Deoxyribonucleoside 5-monophosphate phosphatase from Enterobacteriaceae poses a mixed chemical problem: greasy and polar side chains share a helix, beside a loop with exposed backbone and positive charges. A binder has to cover the former without stranding the polar groups.

Target: MTWISTFTGRHFNYTAPSVDDVDIHDIAHHLSLINRFCGATHWPYSVAQHSIGASYLVPPEFAFEALMHDAHEAYVSDMMSPLKLLLPDYQRVENNVEVIVRLRYGLPLKTIYGHPRFCNTDF

Starting antibody Fv: VH: QVQLQQSGPELVRPGVSVKISCKGSGYTFTNYNMHWVKQSHAESLEWIGVIYPRDGDTNYNQKFKDKATMTVDISSSTAYLELARLTSEDSAIYYCARNMPLGTEMAYWGQGTLVTVSS VL: DIVMTQTPKFLLVSAGDKVTITCKASQSINSWLTWYQQKPGQSPKLLIYYSYLRYTGVPDRFTGSGYGTDFTFTISTVQAEDLAVYFCQQDDSDPFTFGGGTKVEIK

Computed backbone of the complex, before any changes:
């Protein structure tokens, strides 16, 4: 089984994710319940709280991208970077999910390096 | 409808320069990047580089850095490729190509400009 | 530069056959691989990006898969209009590089 049921009851498929699998209500709900740092904090500190905080730390024109920068973690959880380095198959799945979530919300598919500088789209 | 219209074929002698145009229509020219691609024969494609129309910045394949110059004219929505000191090895079809929304992948292509260098 | 090795160079098939083309990168490109179709006398046309995502308007008989260095492009049921040269291309690293092409002919 390579899919999960989400909060809204959608099926999210990990082997070939589709933009149709993505729902903002699932993202918001899941991220509100996923804690950062594997829970190594004195208080619950969710990925949702982090994402809101990040959106306030940047100029307004980048706020949405900052808000959504960890949105893919709604489907793959928040994994510590040292652990990811040991798990290349997880990193592959995380990258695919990130690309699909970014595509769903009109964000550049790459955020750093790997392609030429990207102009805004106009639709 | 997005369209890229290139200038017509060029027949030139060795040592001359040529400047190819690519006019974009049906979209906001400064919102997308323009790539140039060389096709020497049916099974040989080479990326020349990309130009960013908003500021005119460029990123060249190092192989073409001394051969090719990419420029834009925003007021006419036109990209240009200039090829210097032509030799027979520069005979090819040259394409301009625009990226897809959100990615670098070349989704829209001009019709190609044939450049023939003969003595 | 990342070398893209495309096999086979030629395919002669009948309408209705399954076509499989492979593309191997000289180093990992993760999933940043694109497939183009170039029909005789035409410009290349984008079919597949990010290894498996179909571009708008591309029929579902065209599929892609792969990760890292090994990639596969498939036409599930080839049609007469699919006669073309097919190219893979990586856009993970500068310069962008293309495979040598696969010519698909229909008998």

All structures and binding outcomes here were computed, and none was measured. Numbering runs sequentially along each chain; antibody residues are marked heavy or light, and unmarked ones belong to the target.

## Design 1

Heavy R54S replaced a CDR-H2 arginine that had no lasting target contact. The prediction stayed level. The pose shifted, but serine found no partner either, and the edit was dropped.

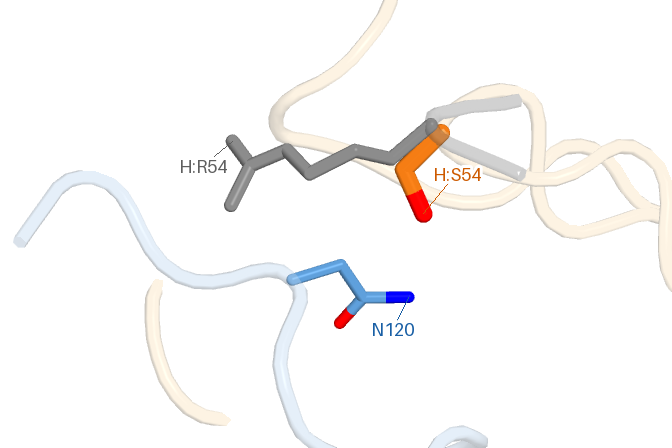
Heavy R54S near Asn120, with the old side chain gray, the new one orange and target residues blue. Here and below, any dashes link polar atoms that lie close in one sampled model; a bond that most other predictions lack is treated as absent in the text.

## Design 2

Heavy N33F, Y52K and R54W came together. Heavy Asn33 had hydrogen-bonded to the Arg117 backbone, heavy Tyr52 had rested against that residue, and heavy Arg54 had been free. Predicted binding was about unchanged, so none was kept. In a shifted pose, phenylalanine met Tyr113 and Pro116, lysine bonded to the Tyr113 backbone, and tryptophan covered Arg117, apparently an even trade.

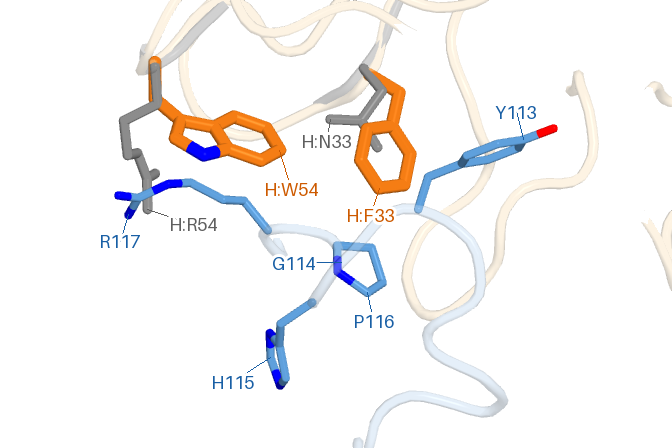
Heavy N33F and R54W beside Tyr113 through Arg117, with the old binder overlaid on the new pose.

## Design 3

Heavy Y32N removed a CDR-H1 ring that grazed Cys119 and Asn120. It tied with the start and was set aside. Asparagine made no stable contact, suggesting the ring had contributed little.

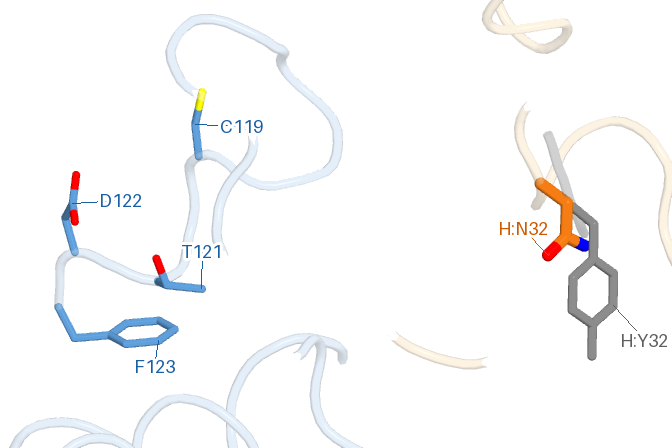
Heavy Y32N with Cys119, Thr121, Asp122 and Phe123.

## Design 4

Heavy N31Y changed a CDR-H1 residue lying against Asp122. The prediction hardly moved, and asparagine stayed. After a pose shift, tyrosine only brushed Phe118 and Thr121, while heavy Arg54 reached Phe118.

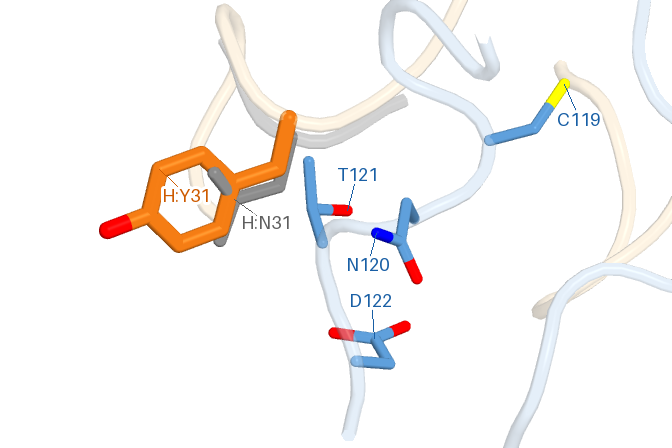
Heavy N31Y beside Cys119 through Asp122.

## Design 5

Heavy N33T replaced the amide bonded to the Arg117 backbone. It was predicted to bind about as well and was not retained. Threonine lost the bond, perhaps offset by heavy Tyr52 meeting His115.

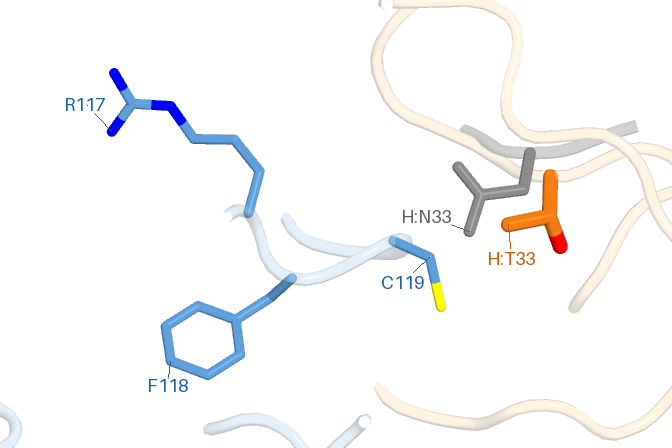
Heavy N33T with Arg117, Phe118 and Cys119.

## Design 6

Light S31G removed a CDR-L1 side chain that skimmed Asn96. This came out ahead in the prediction and became the best design so far. Glycine had no lasting contact, but the pose moved: light Tyr49 met Leu109, and framework light Tyr67 bonded to Asn95 and leaned on Asn96. Trimming serine may have let the light chain settle against the helix.

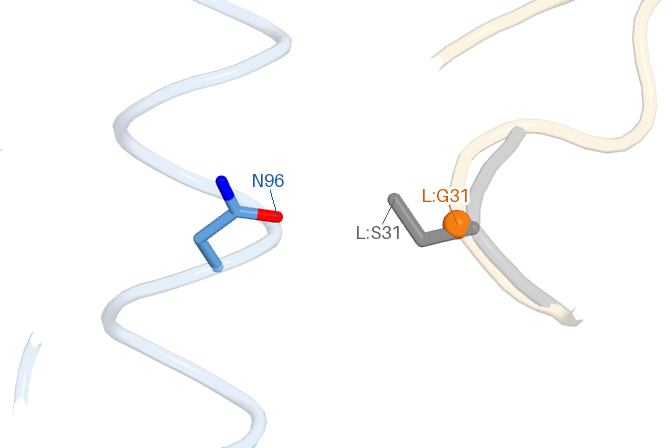
Light S31G beside Asn96.

## Design 7

Heavy P101K and T104D in CDR-H3 accompanied light L53I in CDR-L2. The proline had no steady partner, the threonine hydrogen-bonded to Lys110, and the leucine touched Ile100. The combination was predicted to bind better, and all three were carried forward. In an adjusted pose, aspartate formed a salt bridge with Lys110, isoleucine reached both Ile100 and Leu103, and the new lysine remained free. Charge pairing and wider hydrophobic coverage were plausible contributors, though neither was isolated.

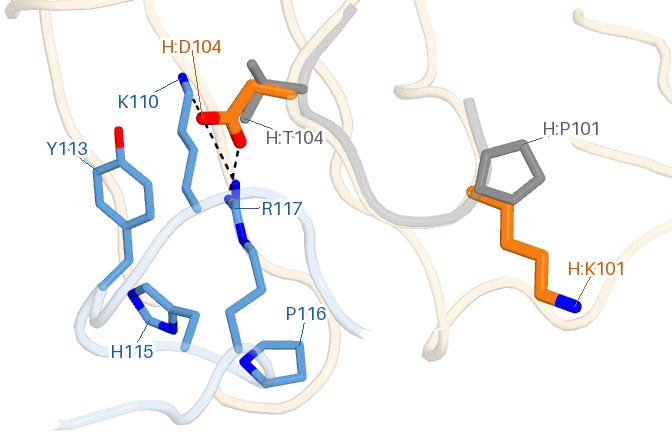
Heavy T104D and P101K with Lys110, Tyr113 and His115 through Arg117.

## Design 8

Heavy L102R and D104K were combined with light N30Y. Heavy Leu102 had lain across Gly106, Leu107 and Pro108, pairing backbones with Leu109; heavy Asp104 had held Lys110; light Asn30 had no regular contact. The design fell far behind in the prediction and was discarded. No reliable pose emerged. Placing positive charge beside Lys110 and on a nonpolar patch could explain this, but the blame could not be divided.

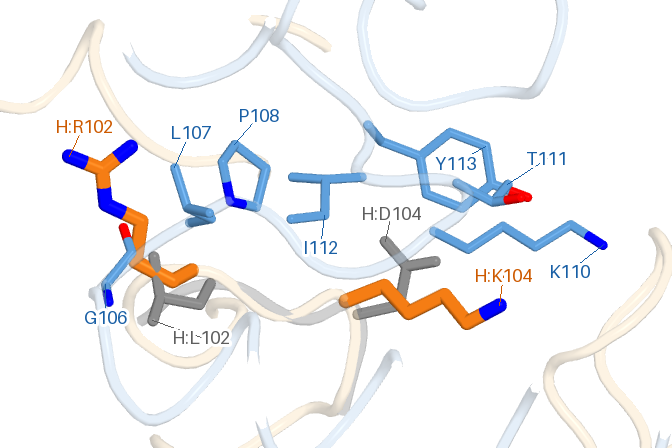
Heavy L102R and D104K with Gly106 through Pro108 and Lys110 through Tyr113.

## Design 9

Heavy N33D joined light Y52W and D94E. Heavy Asn33 had grazed Arg117, light Tyr52 had covered Ala16 and Pro17 and bonded to the latter's backbone, and light Asp94 had been unengaged. The prediction was a draw, so none was adopted. The pose shifted, and tryptophan touched Pro17 and Ile100, possibly compensating for the lost bond. Neither new acid found a partner.

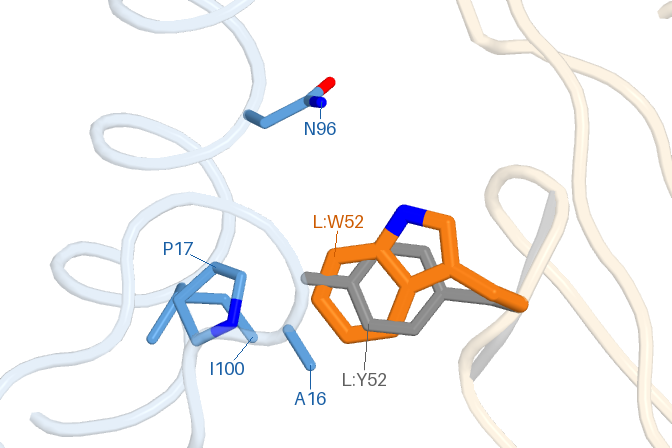
Light Y52W with Ala16, Pro17, Asn96 and Ile100.

## Design 10

Heavy L102V shortened the side chain spanning Gly106 through Pro108. Predicted binding held steady, and leucine stayed. In a shifted pose, valine exchanged Pro108 for packing against Leu109 and kept the backbone bond, suggesting that a smaller aliphatic residue sufficed.

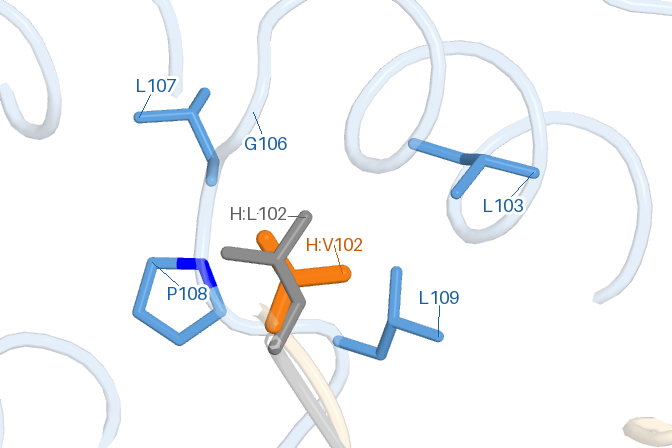
Heavy L102V with Leu103 and Gly106 through Leu109.

## Design 11

Heavy D57V altered a CDR-H2 aspartate that had paired with Arg117 at the start but had since disengaged. It made no real difference to the prediction and was dropped. Valine was equally idle.

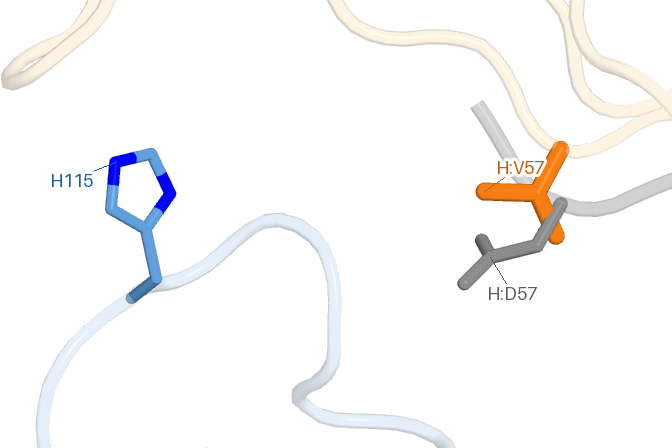
Heavy D57V near His115.

## Design 12

Light I53Y put a ring where isoleucine met Ile100 and Leu103. It was predicted to bind far worse and was rejected. Tyrosine kept both contacts, but neighboring light Tyr52 lost Ala16 and its bond to Pro17. The extra bulk probably disturbed that neighbor.

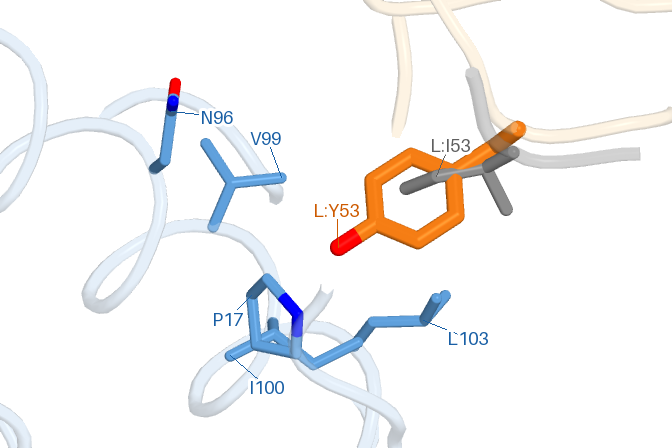
Light I53Y with Pro17, Asn96, Val99, Ile100 and Leu103.

## Design 13

Heavy N31D, T58V and G103A changed one residue in each heavy CDR, none then in steady contact. Together they came out ahead in the prediction and were kept. Aspartate brushed His115, valine's backbone bonded to Tyr113, and alanine's methyl met Leu109. As the pose shifted, heavy Asn33 bonded to His115 and the Tyr113 backbone, and heavy Val50 reached Tyr113. The gain may have reflected this whole rearrangement; no single edit could be credited.

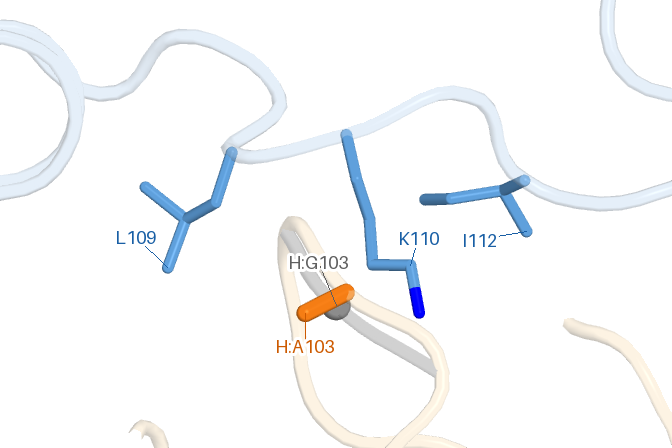
Heavy G103A with Leu109, Lys110 and Ile112.

## Design 14

Heavy N59G removed a CDR-H2 side chain resting on Tyr113. The prediction matched the best design so far, which stood. Glycine bonded to Tyr113 through its backbone. Heavy Asp104 gave up its Lys110 salt bridge and met Ile112, while heavy Leu102 added packing with Leu103 and Leu109, perhaps balancing the loss.

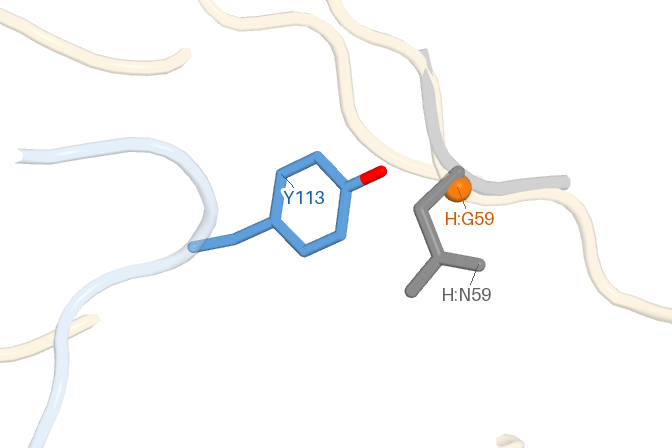
Heavy N59G beside Tyr113.

## Design 15

Heavy V50W enlarged another CDR-H2 residue touching Tyr113. It came out behind in the prediction, so valine remained. Tryptophan merely grazed His115, and the shifted pose separated heavy Asn33 from the Tyr113 backbone, undid heavy Asp57's packing on Tyr113, and took heavy Tyr52 off Gly114. The indole was probably too large.

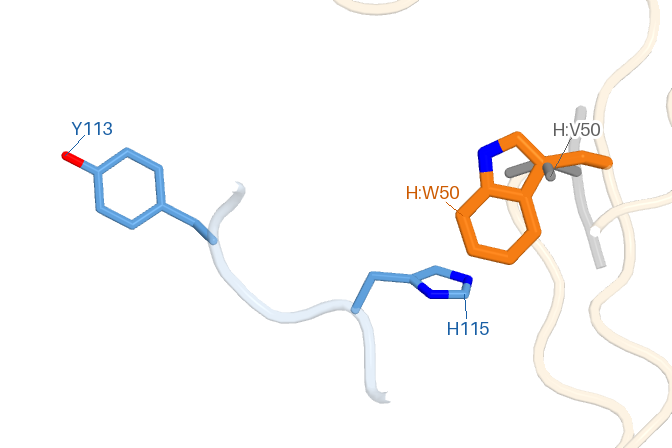
Heavy V50W with Tyr113 and His115.

## What the predictions favored

Design 13 was the overall best, predicted to bind far better than the start, with a confidently modelled interface. It carried light S31G and L53I plus heavy N31D, T58V, P101K, G103A and T104D.

Final sequence: VH: QVQLQQSGPELVRPGVSVKISCKGSGYTFTDYNMHWVKQSHAESLEWIGVIYPRDGDVNYNQKFKDKATMTVDISSSTAYLELARLTSEDSAIYYCARNMKLADEMAYWGQGTLVTVSS VL: DIVMTQTPKFLLVSAGDKVTITCKASQSINGWLTWYQQKPGQSPKLLIYYSYIRYTGVPDRFTGSGYGTDFTFTISTVQAEDLAVYFCQQDDSDPFTFGGGTKVEIK

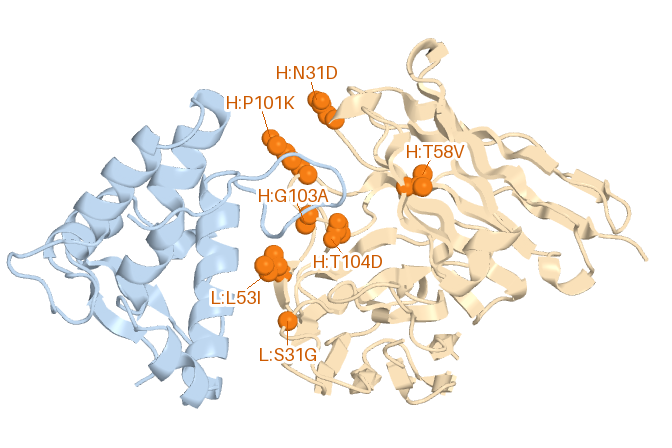
The final complex, with the target pale blue, the binder pale orange and side chains changed from the start as orange spheres.

On the helix side, the predictions favored glycine at light 31 and a compact aliphatic residue at light 53 against Ile100 and Leu103. Aromatics surrounded them: light Trp32 and light Tyr50 on Val99, light Tyr67 at Asn95 and Asn96, and light Tyr52 at Pro17, although only the last was varied.

Along the target loop, they favored leucine or valine at heavy 102, backbone-paired with Leu109. The best design also placed heavy Ala103 on Leu109 and paired heavy Asp104 and light Asp91 with Lys110, though the heavy salt bridge appeared replaceable. Small heavy Val50 and polar heavy Asn33 and heavy Asp57 held Tyr113.

The predictions argued against bulky rings at light 53 and heavy 50 and, less certainly because those edits came in a group, against positive charges at heavy 102 and 104.